The target was L-ectoine synthase, with this sequence: MIVRTLEQARQSDRRVKADNWESVRMLLKDDNMGFSFHITTLYANKETPIHYQNHLESVYCISGEGEVETVADGEVHAIKPGTLYVLDKHDKHLLRAFSEMTVACVFNPPLNGKETHDENGVYPLEAETIME

The starting design was a 70-residue minibinder: QQKKISKKQRRKRDRKAYRQARKLFRKLYGKDDKKFKEFLKETGSPKLSLYFRYRSALYTLEKEYAKKNQ

Folding the sequences together gives this model.
């Protein structure tokens, strides 16, 4: 049986911070469940390009508001508490947080906790001129 | 299955978000496009897409509108 609290994990090396989010890895590959489970907080007013090429991902919104755009077709889906979205084809997507947004993320196969952000396919976006 | 979005369709989406944000800004604060453009710059980081900047502005204005109508 595995039991750990979010607060215990947050106070350990399972907490990883990036520019646009922080992630607390509640389960990883070495926990031998066949998936990893993360609580991720996206910072307000952030837009992140993401492409997980080696993992499928399921994302459940616990709190906050945002949207996800599938890059291939430009479809946009609202995210609010209770929303699930699934990257079932290794979909390249844009994740937008309007408020601080907390999500549960499930990856299969699991993350090992030592991945770099380059493996996550994060792409910076350039600033654009405001139109009139 | 799903259609690819064209560059033209993306620009239409951007303009729609811009107009929606401007309309609500004017409703809350009056017609002042200089102040609206300042508001847009303050809402997002320099690396945000135009679409996201306009959507974030609209989200902020919708929260203000809802607060004033409670």
């Amino acid at each position: 049986m595995i039991v750990r609290t979010l607060e215990q994990a947050r106070q350990s090396d399972r907490r990883v911070k990036a520019d646009n989010w922080e992630s607390v890895r509640m389960l990883l590959k070495d926990d031998n469940m066949g998936f990893s489970f993360h609580i991720t907080t996206l910072y307000a007013n952030k837009e992140t390009p993401i492409h997980y090429q080696n993992h499928l991902e399921s994302v459940y919104c616990i709190s906050g508001e945002g949207e996800v755009e599938t890059v291939a077709d430009g479809e946009v889906h609202a995210i609010k508490p209770g929303t699930l979205y699934v990257l079932d084809k290794h979909d390249k997507h844009l994740l937008r947080a309007f408020s601080e947004m907390t999500v549960a993320c499930v990856f299969n196969p699991p993350l090992n906790g030592k991945e770099t952000h380059d493996e996550n396919g994060v792409y910076p976006l350039e600033a654009e001129t405001i139109m009139e | 299955q799903q259609k690819k979005i064209s560059k033209k369709q993306r620009r239409k989406r951007d303009r729609k978000a811009y107009r929606q944000a401007r309309k609500l800004f004017r409703k809350l604060y009056g017609k002042d496009d200089k102040k609206f453009k300042e508001f847009l710059k303050e809402t997002g980081s320099p690396k945000l897409s135009l679409y996201f900047r306009y959507r974030s502005a609209l989200y902020t204005l919708e929260k203000e509108y809802a607060k004033k109508n409670q």

The site was a largely acidic surface built around strands. The binder's third helix lay across target Asn45, Lys46, Glu47, Arg96 and Phe98, and its basic side chains paired with target Glu65 and Glu67. The first helix reached target Glu69, the N-terminal loop met target Asp73 and Gly74, and several side chains rested on the target's C-terminal tail. Every structure and binding outcome here came from computation, and nothing was measured. Each mutant was built on the best design so far, called the template.

The first mutant combined G44E, L50Y and F52E. Binder Gly44 had grazed target Asn45, Leu50 had lain along target residues 128 to 130, and Phe52 had nestled among target Asn45, Lys46, Glu47, Arg96 and Phe98. The mutant ranked far lower than the template and could not be placed reliably. Trading a well-packed ring for a carboxylate near target Glu47 was a plausible cause, though it was not tested alone.

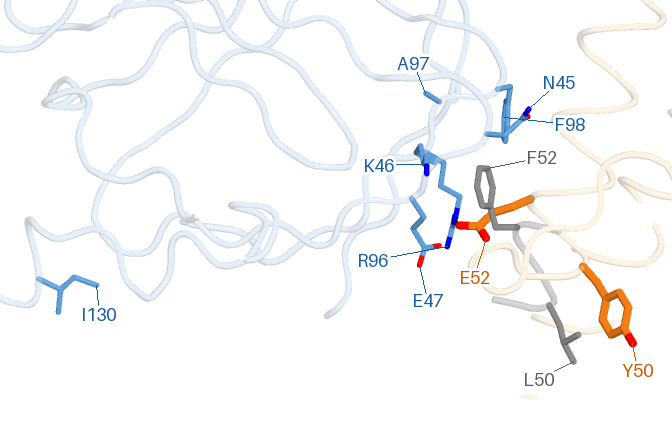
Binder replacements F52E and L50Y near target Glu47, Arg96, Phe98 and Ile130, with old side chains gray, new ones orange and target residues blue. Dashes in these pictures mark polar contacts in a single prediction; the discussion ignores those that don't recur across predictions.

Next came G44A, S49G and S56R. Binder Gly44 had brushed target Asn45, while Ser49 and Ser56 had hydrogen-bonded to target Glu47 and Asn45, respectively. Computed binding went down, and no dependable pose emerged. Glycine removed a bonding hydroxyl, and arginine may have been too large for the space around position 56.

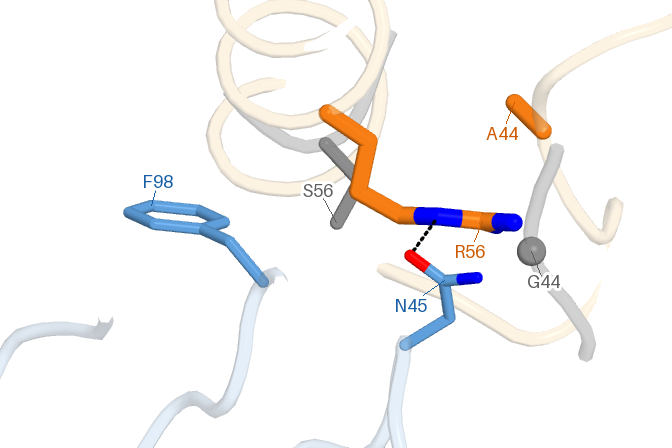
S56R and G44A beside target Asn45 and Phe98.

K3E, K47Y and L48Q replaced loop residues with only glancing contacts: Lys3 with target Asp73, Lys47 with the target's tail, and Leu48 with that tail and target Asn45 and Glu47. The set was predicted to destabilize the complex greatly. No trustworthy pose was available, but losing positive charge probably suited this acidic surface poorly.

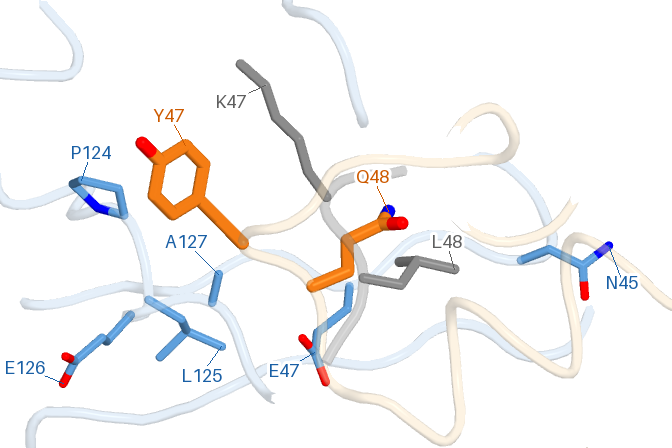
K47Y and L48Q near target Asn45, Glu47 and residues 124 to 127.

In the mutant K41G, F52M, Y59W, the old lysine had rested on target Ile130, the phenylalanine between target Lys46 and Phe98, and the tyrosine on target Glu65 and Phe98. It scored below the template. Binder Met52 kept the ring's partners, but Gly41 and Trp59 hardly met the target. The binder also shifted, gaining contacts at target Glu75 and Val76 while its Arg13 lost target Glu69. The gains apparently did not cover the losses.

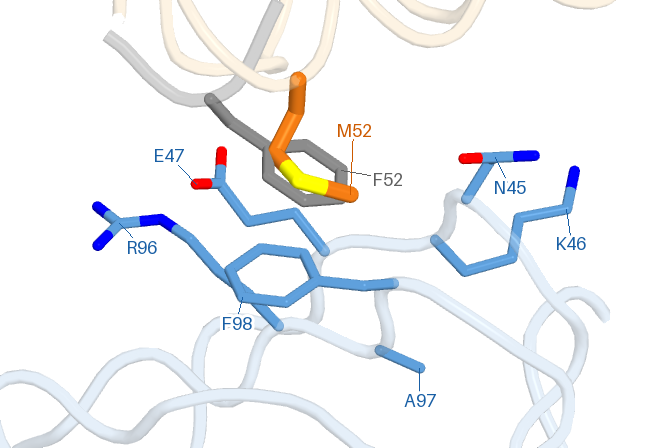
F52M among target Asn45, Lys46, Glu47, Arg96 and Phe98.

L48Y, F52H and R55N altered the binder's loosely engaged Leu48, its central Phe52, and Arg55, which had formed a salt bridge with target Glu67 and leaned on target Phe98. Computed binding fell steeply, leaving the pose uncertain. A more polar ring at 52 and the missing charge at 55 could each have contributed.

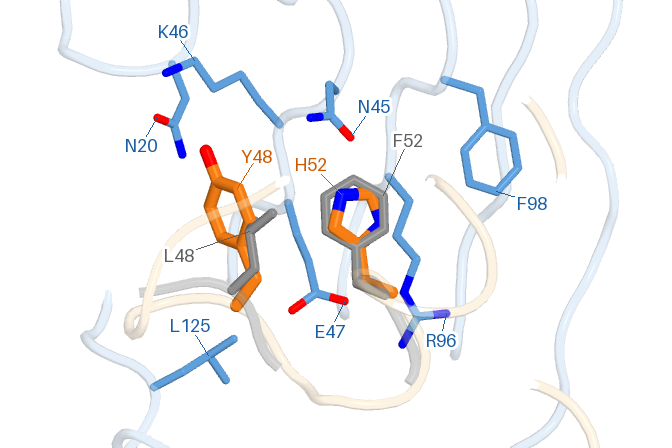
F52H and L48Y near target Asn20, Lys46, Glu47 and Phe98.

K37E, P46D and R53E followed. Binder Lys37 had paired with target Glu132, Pro46 had skimmed target Ala127, and Arg53 had lain against target Ile130. This mutant ranked far lower, with no reliable placement. So much added negative charge probably repelled the target's acidic tail.

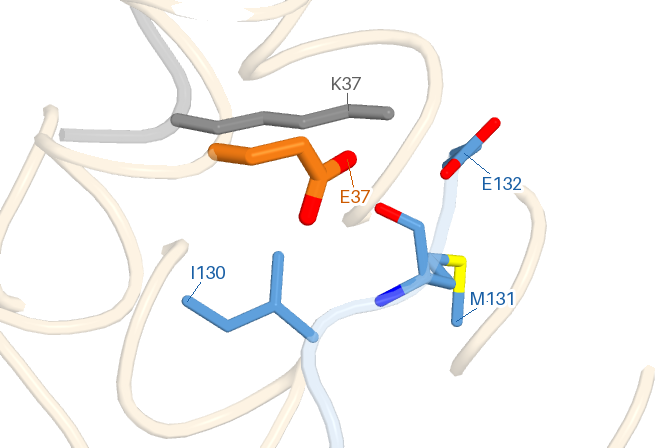
K37E, laid onto the template's pose, near target Ile130, Met131 and Glu132.

Before the replacements Q2K, I5L and R55K, binder Gln2 had grazed target Asp73, Ile5 had covered target Asp73 and Gly74, and Arg55 had engaged target Glu67 and Phe98. Together they were predicted to strengthen binding, and this mutant became the template. Lys2 formed a salt bridge with target Glu75, Leu5 stayed on target Gly74, and Lys55 kept the arginine's partners, although binder Arg13 lost its hydrogen bond to target Gly74. The new charge pair may have helped, but the credit belonged to the set.

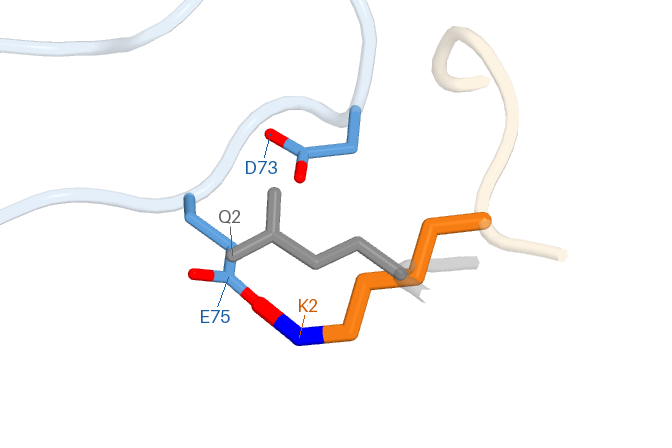
Q2K beside target Asp73 and Glu75.

L48Y was then made alone, at a leucine that had only brushed target Asn45 and residues 126 to 128. Computed binding went up, and the replacement was carried forward. The tyrosine lay against target Lys46 and Glu47 and hydrogen-bonded to target Asn20, while binder Arg13 regained target Gly74. A side chain offering both packing and a polar tip seemed to anchor the loop. Its earlier poor showing therefore probably arose from F52H, R55N or both.

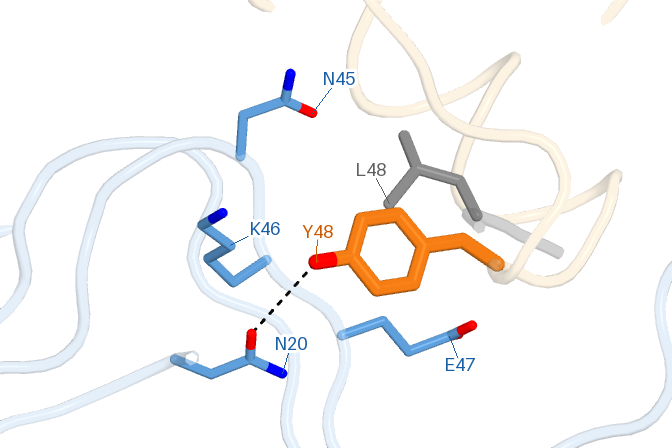
L48Y with target Asn20, Asn45, Lys46 and Glu47.

Y48N exchanged that tyrosine, with its hold on target Asn20, Lys46 and Glu47, for a small amide. The mutant ranked about level, so the template kept Tyr48. The asparagine hydrogen-bonded to the backbone of target Asn45 and Glu47, while binder Lys55 lost its salt bridge. Backbone bonds could apparently stand in for the ring's contacts.

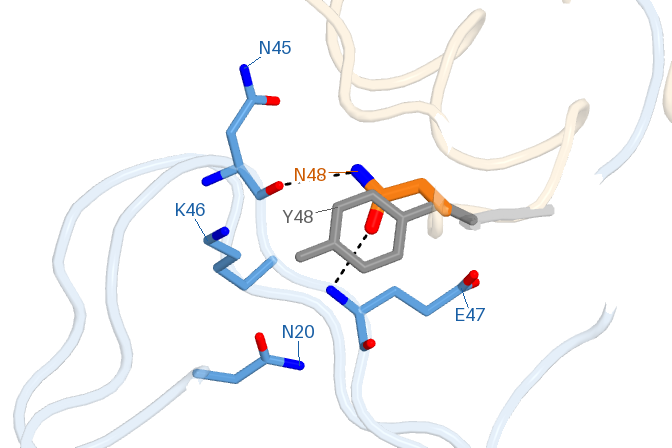
Y48N with target Asn20, Asn45, Lys46 and Glu47.

L5R, K47F and Y48K changed the same tyrosine along with binder Leu5, which had rested on target Gly74, and Lys47, which had skimmed target Asn20 and Leu125. The result scored far below the template. Binder Arg5 and Phe47 found no lasting partner, Lys48 only grazed target Glu126 and Glu128, and the N-terminal loop lost its bonds to target Ala72 and Glu75. Positive charge alone seemed a poor substitute for fitted contacts.

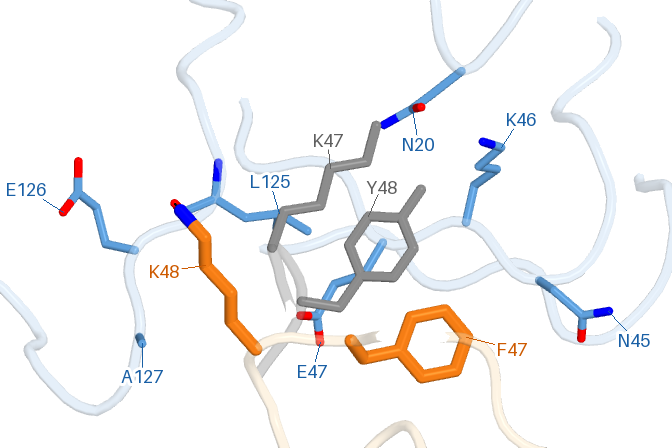
Y48K and K47F near target Asn20, Lys46, Glu47 and Glu126.

Another mutant carried G44A, Y51F and E64K. Of the old residues only Tyr51 had made steady contact, hydrogen-bonding to target Glu67 and lying on target Arg96. Computed binding was essentially unchanged, and the template stayed. Phe51 sat against target Val76 and Arg96, while Ala44 and Lys64 stayed free of the target. The hydroxyl at 51 thus appeared dispensable.

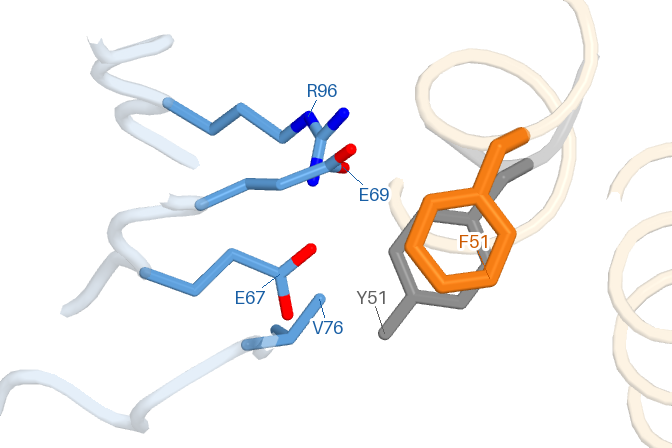
Y51F among target Glu67, Glu69, Val76 and Arg96.

L5F, Y48F and Y54V involved binder Leu5 on target Gly74, Tyr48 at target Asn20, Lys46 and Glu47, and Tyr54, which had both covered and hydrogen-bonded to target Met131. They were predicted to weaken binding sharply. Both phenylalanines still packed, but the bond to target Asn20 was gone, Val54 had no steady contact, and binder Arg15 also left target Met131. Either lost tyrosine might have accounted for the drop.

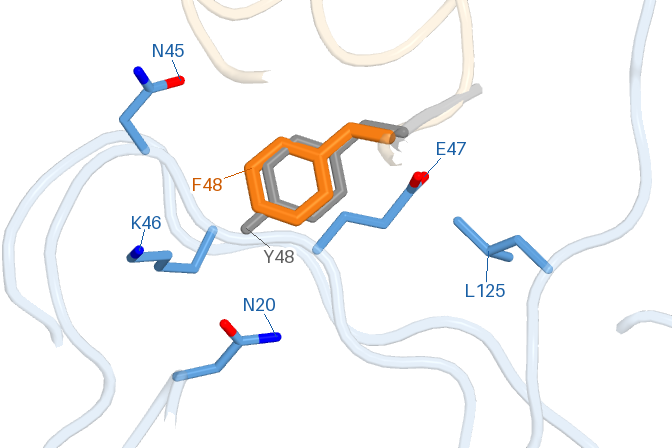
Y48F near target Asn20, Lys46, Glu47 and Leu125.

With K2Q, D14E and Y48L, two positions returned to their starting residues. Binder Lys2 had paired with target Glu75, Asp14 had sat near the like-charged target Glu128, and Tyr48 had bonded to target Asn20. The mutant ranked far lower and had no convincing pose. Undoing L48Y probably cost part of this, perhaps compounded by the missing lysine and the longer acid.

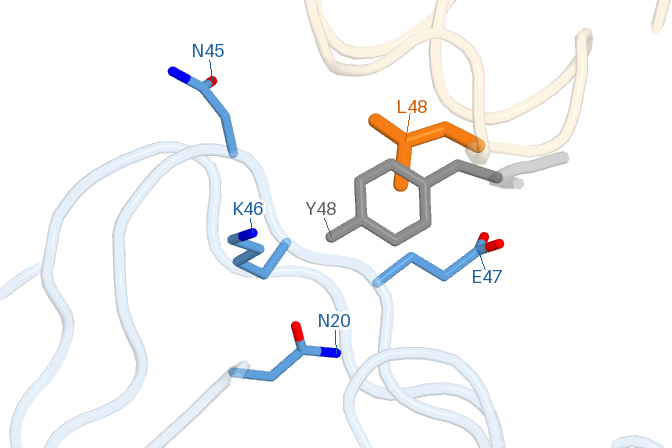
Y48L with target Asn20, Asn45, Lys46 and Glu47.

G44A and Y51F reappeared, now with S56A. Binder Gly44 had lacked a steady partner, Tyr51 had met target Glu67 and Arg96, and Ser56 had hydrogen-bonded to target Asn45. This combination was predicted to stabilize the complex, and all three replacements entered the template. Ala56 settled against target Phe98, Phe51 remained on target Arg96, and Ala44 brushed target Asn45. Since the other two replacements had been neutral alongside E64K, the small nonpolar contact at 56 was the likeliest source of the gain, although S56A was never made alone.

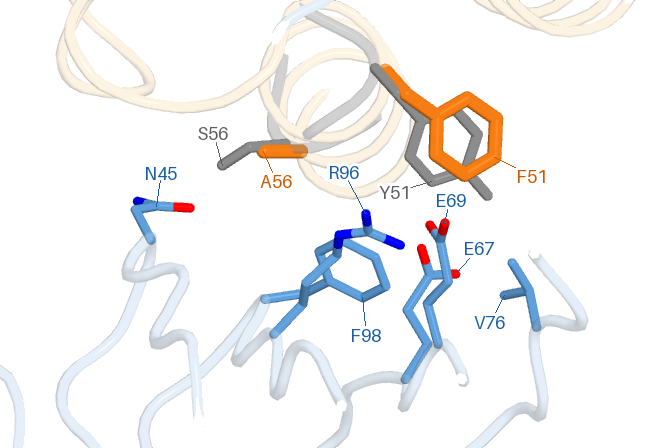
Y51F and S56A near target Asn45, Glu67, Arg96 and Phe98.

T43L replaced a threonine in the second helix whose backbone had hydrogen-bonded to target Asn45. It scored on a par with the template and was not kept. Leucine packed against the same asparagine, so one modest contact seemed to offset another.

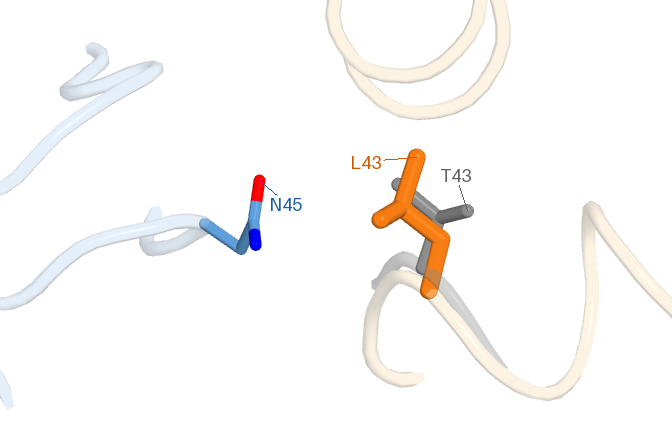
T43L beside target Asn45.

D14L, Y48H and A56M came next. Binder Asp14 had by now only grazed target Met131, Tyr48 had held target Asn20, Lys46 and Glu47, and Ala56 had touched target Phe98. Computed binding went down. His48 kept the packing but bonded to the backbone of target Glu47 instead of Asn20, Met56 reached target Asn45 and Phe98, and Leu14 skimmed target Glu128. These contacts did not readily explain the decline, though binder Arg10 did lose its salt bridge to target Glu69.

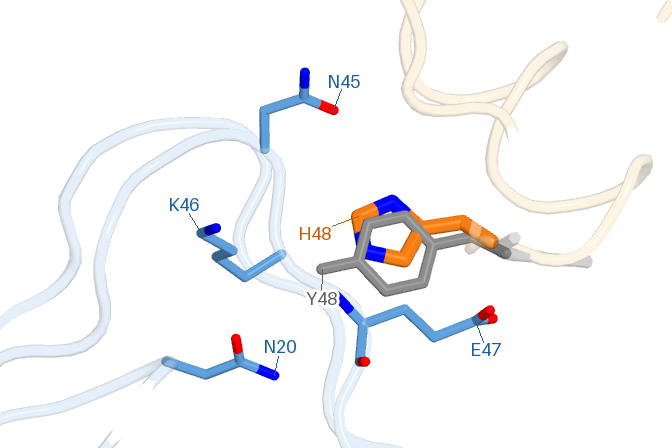
Y48H with target Asn20, Asn45, Lys46 and Glu47.

L5Q, R10N and K63Y changed binder Leu5, on target Gly74, together with Arg10 and Lys63, which had formed salt bridges with target Glu69 and Glu65, respectively. The mutant was predicted to weaken binding. None of the new side chains engaged the target steadily, and hydrogen bonds to the backbone of target Ala72 and Gly74 disappeared. Losing charge pairs at both ends of the site probably loosened the binder.

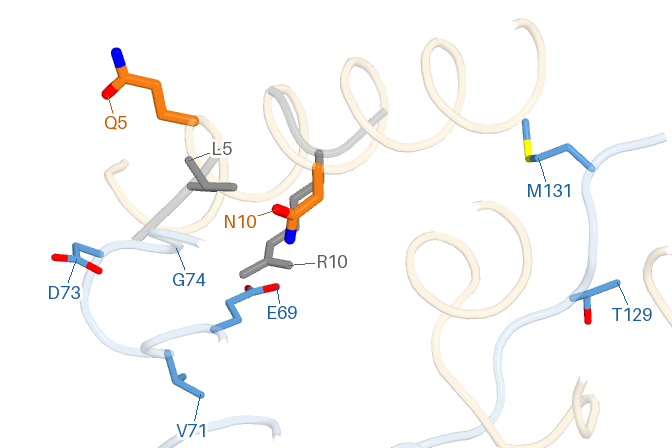
R10N and L5Q near target Glu69, Val71, Asp73 and Gly74.

In K7R, Y48V and K63S, the old Lys7 had made no lasting contact, Tyr48 had met target Asn20, Lys46 and Glu47, and Lys63 had paired with target Glu65. This mutant scored below the template. Val48 touched only target Glu47, and neither Arg7 nor Ser63 found a partner. The reduced contact at 48 and the lost salt bridge were both plausible causes.

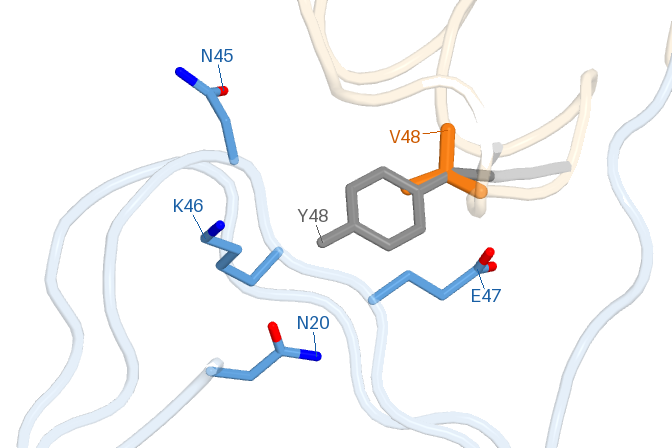
Y48V with target Asn20, Asn45, Lys46 and Glu47.

The best design overall carried Q2K, I5L, G44A, L48Y, Y51F, R55K and S56A. It ranked far higher than the start and had a confidently predicted interface. Its sequence was: QKKKLSKKQRRKRDRKAYRQARKLFRKLYGKDDKKFKEFLKETASPKYSLFFRYKAALYTLEKEYAKKNQ

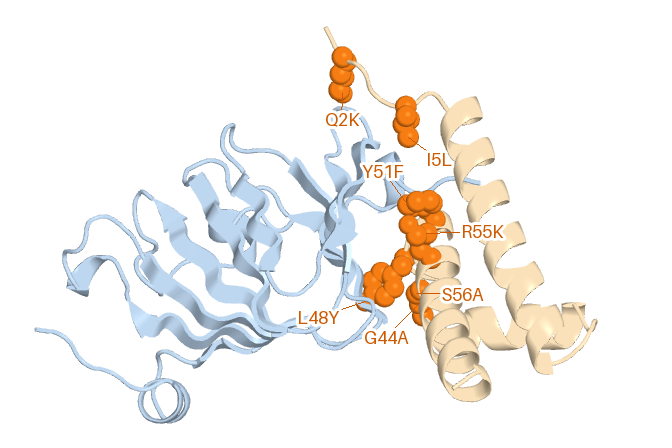
The whole final complex, with the target pale blue, the binder pale orange and side chains that differ from the start as orange spheres.

For this target, the predictions favored a packed core bordered by well-placed positive charges. In the core, binder Phe52 sat among target Asn45, Lys46, Glu47, Arg96 and Phe98, supported by an aromatic ring at 51 on target Arg96 and by Ala56 and Tyr59 on target Phe98. Binder position 48 did best with a hydrogen-bonding side chain, either tyrosine reaching target Asn20 or asparagine reaching the target's backbone, while neighboring Ser49 bonded to target Glu47. Around the edge, the favored design paired Arg10 and Arg13 with target Glu69, Lys55 with target Glu67, and Lys63 with target Glu65, and kept a nonpolar residue at 5 against target Gly74.

The changes to avoid were inferred from combined replacements, so each was less certain on its own. Mutants ranked lower when they replaced binder Phe52, turned basic residues near the target into acids, put long side chains at 56, or gave up Tyr54 or the salt bridges at the edge.